Fitting a minibinder to an actinomycete kinase

This site on a kinase from Actinomycetes mixes aromatic rings with acidic and basic side chains. A binder has to cover the nonpolar surfaces while making up for the water it strips from nearby charges. Here a 92-residue minibinder meets that problem through mutations, each set made on the best design so far, the incumbent. None of these binders has been made or assayed, so all structures and outcomes are predictions.

Target sequence: MPTRTACSRPEPERPRAPEAMRPEEVEALVRARPWADHSGARELVRAFPDRLRTVLERWDLTVVRAFAEGAGLPVLEVVGRASGPAVLKLGGHGADLSQQVRVLQAADGRGFVRVLEHDEEQDAVLLEKLGPTLFRTVPDPVEQAAHLAALLPAAWALPTECAEILEPGAKARGLLVLVDGALAVESEPAESGGERPGLGTRHRDVLERARELALALIEEPAAELVLVHGDPHAGNALRRGEEHVLIDPDGFLGEREYDAGVALRDHQQMIDVLERSDGPGAGRRRHAQLVASTADQLGLEEERVAAWAHLERVTTGVHLHRLGWRDEGEAWLRTARAVLS

Starting binder: SEVTLSKLMKALAIVANSDGLDDDEYEEFLEKFAKPIFRKYAKINGMSDEDGDEMLEEFKEKYEKGELKSVNSPDGVEMSKLHAISIVSQFL

The two are predicted to dock like this:
Amino acid sequence: MPTRTACSRPEPERPRAPEAMRPEEVEALVRARPWADHSGARELVRAFPDRLRTVLERWDLTVVRAFAEGAGLPVLEVVGRASGPAVLKLGGHGADLSQQVRVLQAADGRGFVRVLEHDEEQDAVLLEKLGPTLFRTVPDPVEQAAHLAALLPAAWALPTECAEILEPGAKARGLLVLVDGALAVESEPAESGGERPGLGTRHRDVLERARELALALIEEPAAELVLVHGDPHAGNALRRGEEHVLIDPDGFLGEREYDAGVALRDHQQMIDVLERSDGPGAGRRRHAQLVASTADQLGLEEERVAAWAHLERVTTGVHLHRLGWRDEGEAWLRTARAVLS
Amino acid sequence: SEVTLSKLMKALAIVANSDGLDDDEYEEFLEKFAKPIFRKYAKINGMSDEDGDEMLEEFKEKYEKGELKSVNSPDGVEMSKLHAISIVSQFL
Repeated sequence: MPTRTACSRPEPERPRAPEAMRPEEVEALVRARPWADHSGARELVRAFPDRLRTVLERWDLTVVRAFAEGAGLPVLEVVGRASGPAVLKLGGHGADLSQQVRVLQAADGRGFVRVLEHDEEQDAVLLEKLGPTLFRTVPDPVEQAAHLAALLPAAWALPTECAEILEPGAKARGLLVLVDGALAVESEPAESGGERPGLGTRHRDVLERARELALALIEEPAAELVLVHGDPHAGNALRRGEEHVLIDPDGFLGEREYDAGVALRDHQQMIDVLERSDGPGAGRRRHAQLVASTADQLGLEEERVAAWAHLERVTTGVHLHRLGWRDEGEAWLRTARAVLS
Repeated sequence: SEVTLSKLMKALAIVANSDGLDDDEYEEFLEKFAKPIFRKYAKINGMSDEDGDEMLEEFKEKYEKGELKSVNSPDGVEMSKLHAISIVSQFL
């Protein structure tokens, strides 16, 4: 028999699909979360092992891997004897999964990921396993935006009784609270000691514009409300066969222009490249064109789409600052400034 | 560039994990997606394509060993999928 040799080996691959990941390893990931010992999370963490094992046994699942990124409970790639390859989600950190599942079940696979199983008592859902994100499959930002926009009507067509009902103007008022909070930060500690201009001083122009737009949206509410996705981005659209479908809907009652604006909030790479390559104002002009083409594609009010895009971009930057992602928060706010007309 | 190599590698790991790649898909991810990104990162920082390819090899080794955990903020908050996409998109 030939012996193993020290010959040239094929290039290293990532580990082959692992043998079963043990439930104890998933539990360890949960205990390692930065929030795991917060008083509000202790019961969630304590109960997690029993919840996980109950669901794995009930649906006859083996864990393939955990997607350990993000702020919440791990999302798990699994294989079931009955289901085959699937994705398991467990709720409880933040909102439960009930609203997302209600939207996904109403969609019944049309424009959204399919629900294979749902256990309301355990706050667990089994989803079909999908392909790559739209971010990977359509890397050109203009094409990507058009593909993403084309998916949004699948949410808007769902029955409005499936939507979470928010108080009138609640989304705009919630964003206004974040903007006003940022405006109030006039100074902050410097790394070298002493004080430096705070978030509200450094980015006053984009924050004041965001405040004006939020107030205008509150005063002039949309005439029609639909079930919106609430968080459309290229990472929340996954390939199924030759098409993409949406995942992770927030599913609240809102205006169509909100979803379109959210979908356009994060094109900072395109904007930054154009400003460097084609000069000042090139990114702003391309963003304006993208807002206009998205609004035309979807039959929406262009000015409202632009307003929501600005609000969401600014408040994403503010939120990143609050979470301690300071450099990234600065980048989002600088991009908001670059497109400010 | 304000993006460090370590941060780019962590963001790429989050993107790779979001797709649930099999062996053939992982090979395609490395050759058609990650390699151009590291070459772009190298170019922006005044480095060669060969330096970018070395960065790709380092990414492969760390990712396959499970050493690319999320980069924590000063407050211990992990990078989200949207945040990772935002970082990676700078080098498309």

At the start, the binder's first, second and fourth helices gather around the target's Phe135 and Arg136. The fourth helix also runs past target His233 and Trp332, and the loop leading into it lies against target Trp325.

The first design, K7M/S70P/K81A, comes out far behind in the prediction. In the incumbent, binder Lys7 forms a salt bridge with target Glu328, binder Lys81 hydrogen-bonds to the backbone of target Gly235, and binder Ser70 has no lasting contact. The variant cannot be placed reliably on the target. Losing either lysine could be responsible, as could stiffening a loop with proline.

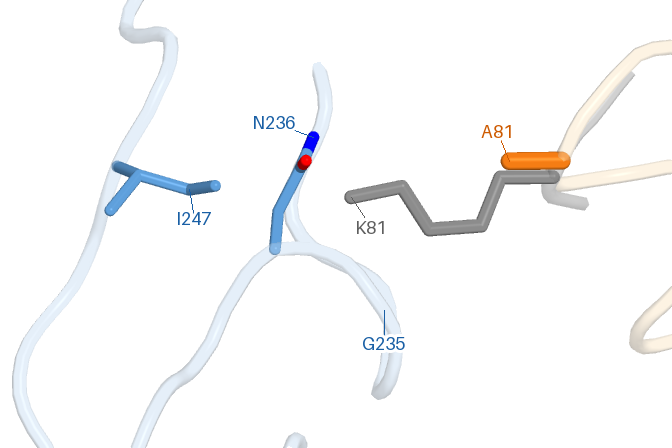
K81A is shown with the old side chain in gray, the new one in orange, and target Gly235, Asn236 and Ile247 in blue. The close-ups each come from a single predicted structure, whose polar contacts are dashed; the text counts only contacts that most of the models share.

E78M is predicted to be neutral. The binder's loop residue Glu78 gives up a salt bridge with target Arg33, and methionine instead rests against that arginine and Pro34. Binder Val77 also loses its backbone hydrogen bond to target Trp325. The new packing may roughly repay these losses, and the starting design stays the incumbent.

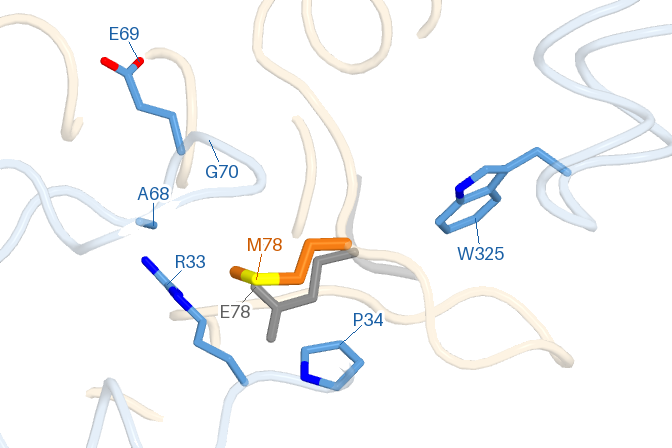
E78M is shown near target Arg33, Pro34 and Trp325.

S6E ranks higher and is carried forward. Neither serine nor glutamate at this position in the first helix keeps a contact with the target. A hydrogen bond appears elsewhere, between binder Asn17 and target Glu69, but no direct contact explains the gain.

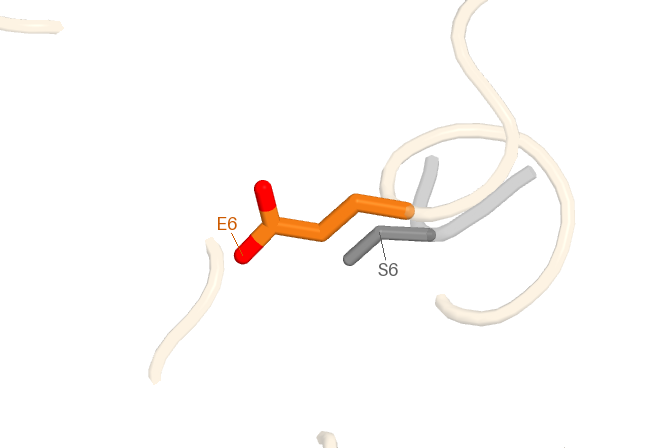
S6E is shown with no target residue close enough to draw.

With D23E, the ranking hardly moves. Asp23, in the binder's second helix, only grazes target Arg16, while the longer glutamate lies against target Cys7. The charge is unchanged and the new contact seems to add little, so Asp23 stays.

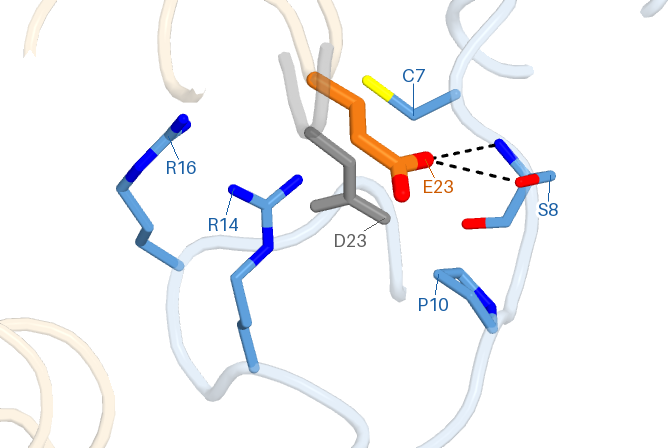
D23E is shown with target Cys7, Arg14 and Arg16.

L82K is predicted to weaken binding. Leu82, in the binder's fourth helix, nestles against target His233 and Trp332. Lysine trades that packing for a salt bridge with target Asp231, which also brings its positive charge close to target Arg265. Repulsion and lost packing probably outweigh the new ion pair, and leucine is retained.

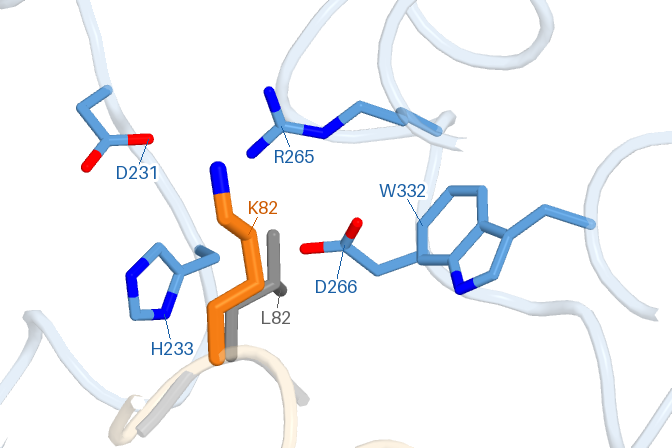
L82K is shown among target Asp231, His233, Arg265 and Trp332.

The G20M design is expected to be a stronger binder and becomes the incumbent. Gly20, in the loop after the binder's first helix, has no side chain and only brushes the target. Methionine reaches across target Phe67, Glu77, Val87 and Lys129, and gains a backbone hydrogen bond to target Arg65. A flexible nonpolar chain plausibly suits this spot because it can fit against both hydrophobic residues and the carbon stems of charged ones.

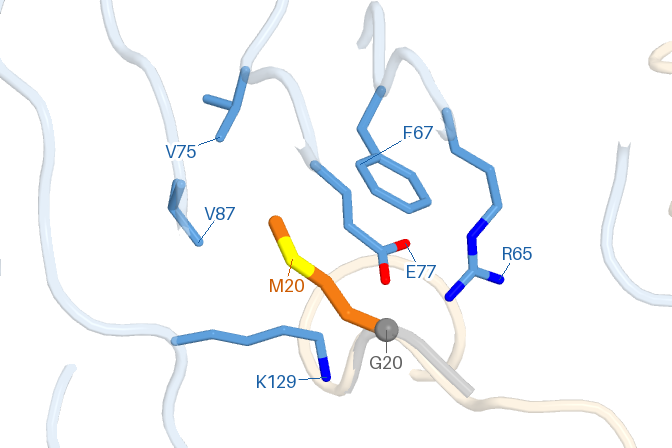
G20M is shown with target Arg65, Phe67, Glu77, Val87 and Lys129.

I85K is predicted to be strongly deleterious and is dropped. Ile85, in the binder's fourth helix, leans on target Phe135. Lysine still touches the ring and adds a salt bridge to target Asp266, but binder Val15 and Asp19 lose their packing against target Arg136. The likely lesson is that a salt bridge need not repay the cost of putting a charge into a hydrophobic cluster.

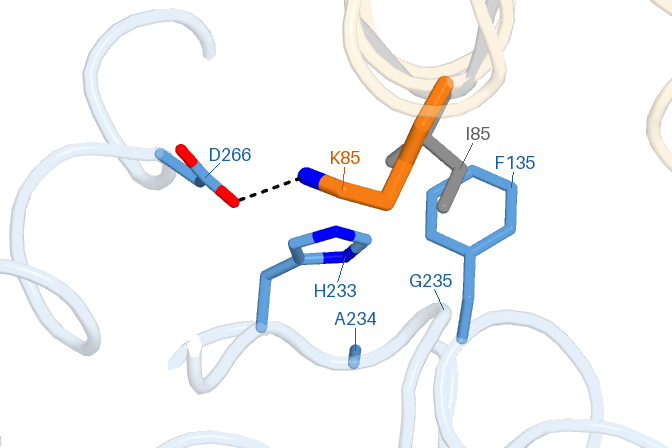
I85K is shown beside target Phe135, His233 and Asp266.

E2Y/N17E/D19E comes out ahead in the prediction, and all three mutations join the incumbent. Where binder Glu2 scarcely reaches target Asp327, tyrosine lies along Asp327, Glu328 and Ala331. Binder Glu17 stays against target Phe67 but lacks the asparagine's hydrogen bond to Glu69. Binder Glu19 preserves the aspartate's hydrogen bonds to target Thr133 and salt bridge with Arg136, and adds packing against Thr133. The extra packing may explain the gain, though no single mutation can be credited.

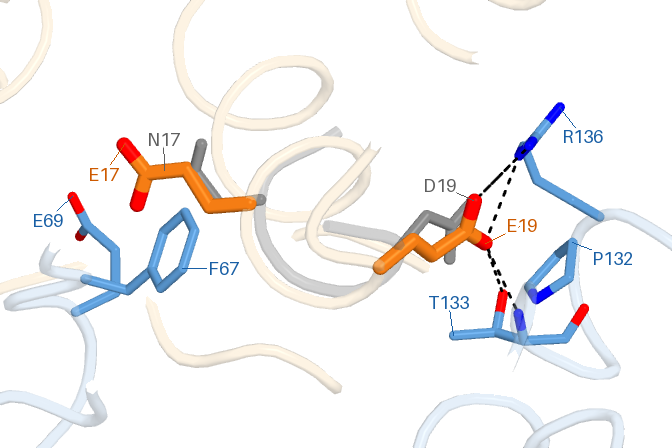
D19E and N17E are shown with target Phe67, Glu69, Thr133 and Arg136.

E19M ranks far lower, so Glu19 remains. Methionine is similar in length to glutamate but has no carboxylate to bond with target Thr133 or pair with Arg136, and the prediction finds no dependable bound arrangement. Since this is the only mutation, it suggests that this polar network anchors the binder's first helix.

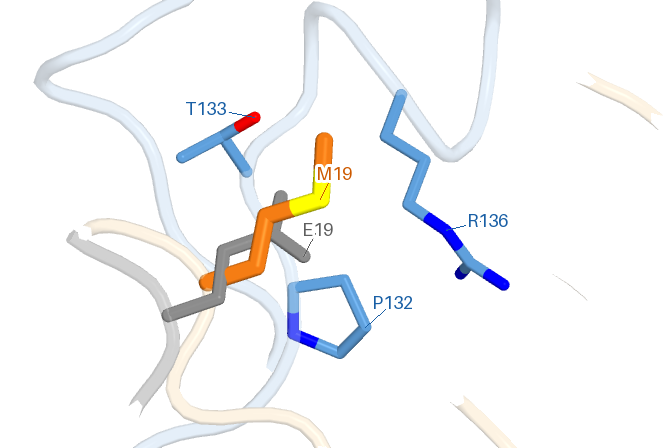
E19M is shown with target Pro132, Thr133 and Arg136.

M20E/K81R/V88W is predicted to weaken binding greatly and is discarded. In the incumbent, binder Met20 covers target Phe67 and Val87, binder Lys81 hydrogen-bonds to target Gly235 and Asn236, and binder Val88 touches target Phe135. The variant's position is too uncertain to yield contacts. An acid near target Glu77 might be repelled, or the bulkier arginine and tryptophan might not fit, but these effects cannot be separated.

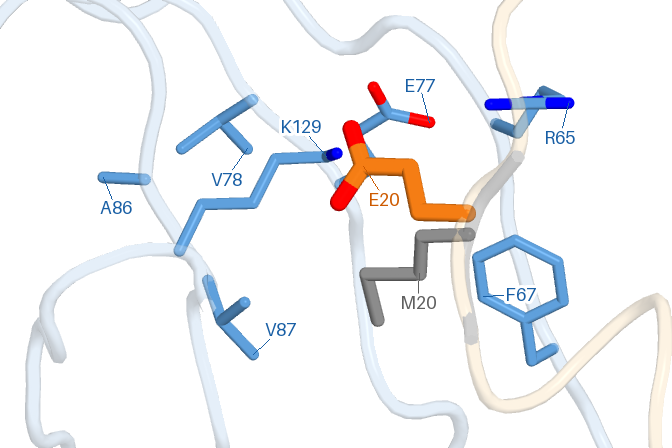
M20E, overlaid on the incumbent's pose, is shown with target Phe67, Glu77, Val87 and Lys129.

The V77I/L82Y/I87K design is expected to be a weaker binder and is set aside. Binder Tyr82 keeps the leucine's packing partners and adds a hydrogen bond to target Arg265. Binder Lys87 meets target Trp325 and pairs with Glu328, which isoleucine hardly reached. However, binder Ile77 loses the valine's hold on target Leu323 and Trp325, and binder Lys7 stops packing against Trp325 and Glu328. The new contacts may come at the expense of established ones.

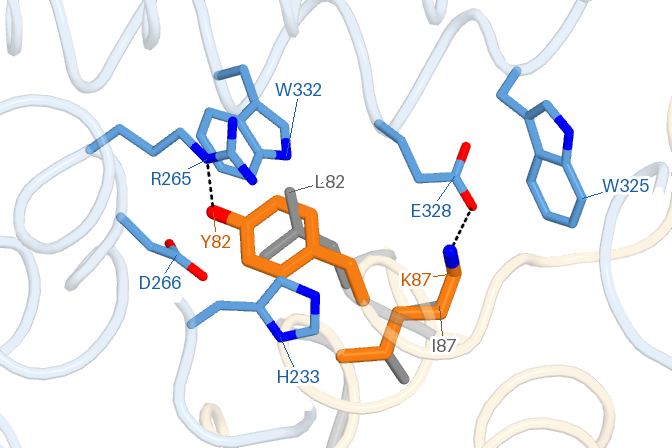
L82Y and I87K are shown with target His233, Arg265, Trp325, Glu328 and Trp332.

E19Q/D75G/V88T falls far behind the incumbent in the prediction. Binder Gln19 retains the hydrogen bonds to target Thr133 but, being neutral, loses the salt bridge with Arg136. Binder Gly75 gives up the aspartate's contact with target Gly324, and binder Thr88 brings a more polar side chain to target Phe135. Together with E19M, this points to a need for negative charge at binder position 19, although the other mutations may share the blame.

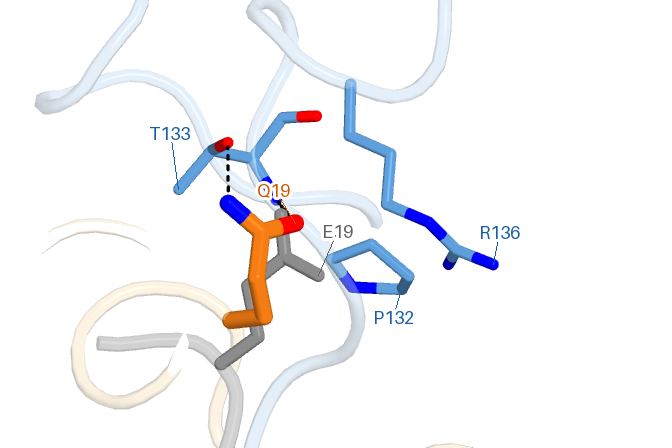
E19Q is shown beside target Pro132, Thr133 and Arg136.

V77Q ranks about level with the incumbent and is not kept. Like valine, glutamine in this binder loop rests on target Leu323. Its backbone hydrogen bond to target Trp325 is lost, but neighboring binder Glu78 forms one instead, which may compensate.

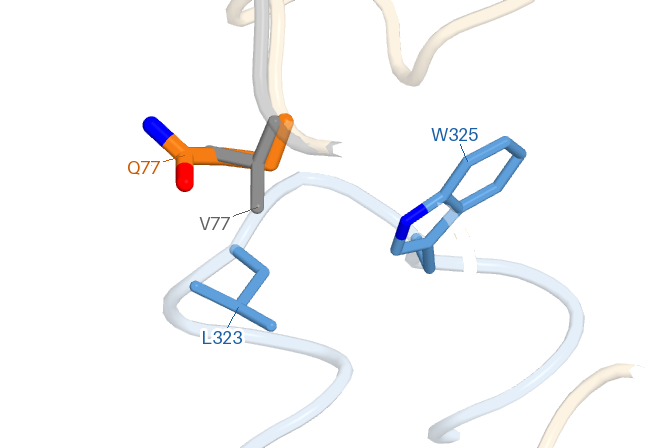
V77Q is shown with target Leu323 and Trp325.

Y2M/L21M/D22N is predicted to be deleterious, and the incumbent stands. Binder Met2 keeps none of the tyrosine's packing along target Asp327, Glu328 and Ala331. Binder Met21 preserves the backbone hydrogen bond to target Arg65, while Asn22 loses the aspartate's faint contact with that arginine. Loss of the aromatic ring is a plausible cause, but it is not tested alone.

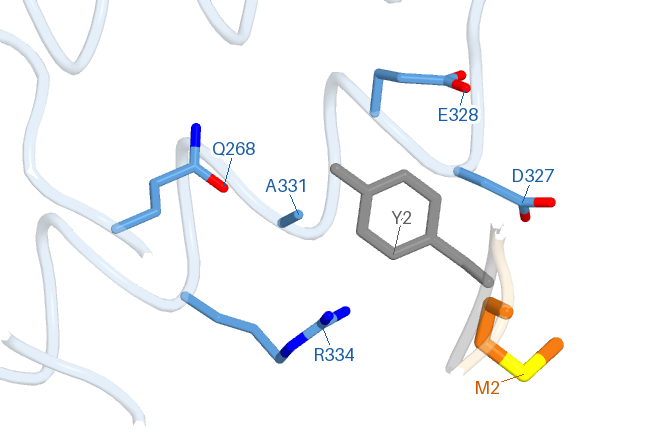
Y2M is shown near target Asp327, Glu328 and Ala331.

E78A leaves predicted binding essentially unchanged and is not adopted. Alanine removes the binder's salt bridge with target Arg33 and only skims target Gly70 and Trp325. As with E78M, this ion pair appears dispensable, perhaps because water serves both charges about as well.

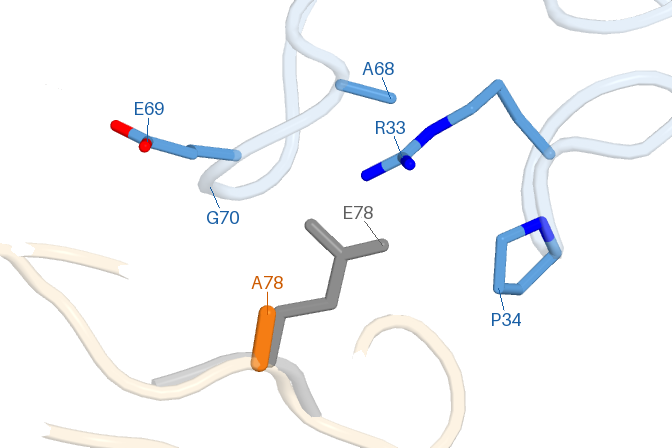
E78A is shown with target Arg33, Pro34 and Gly70.

The best design overall carries E2Y/S6E/N17E/D19E/G20M. It ranks far higher than the start, and its interface is predicted with confidence.

Final binder: SYVTLEKLMKALAIVAESEMLDDDEYEEFLEKFAKPIFRKYAKINGMSDEDGDEMLEEFKEKYEKGELKSVNSPDGVEMSKLHAISIVSQFL

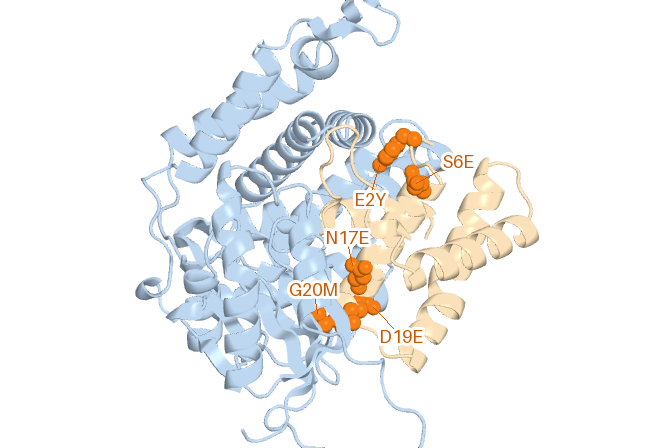
The whole complex is shown with the target in pale blue, the binder in pale orange, and side chains that differ from the start as orange spheres.

Against this target, the predictions favor an acidic side chain at binder position 19, bonded to target Thr133 and Arg136, followed by a flexible nonpolar one at 20 that covers target Phe67 and Val87. They also favor a hydrophobic face on the binder's fourth helix, with Leu82 against target His233 and Trp332 and Ile85 against target Phe135. Binder Glu6 is favored for reasons the contacts do not reveal. An aromatic residue at binder position 2, lysines at 7 and 81 and valine at 88 look worth keeping, though that evidence comes only from combined mutations.

Binder positions 23, 77 and 78 tolerate the single mutations tried. The changes to avoid, according to the predictions, are removing the charge at binder position 19 and putting lysine at 82 or 85, even when it offers a new salt bridge.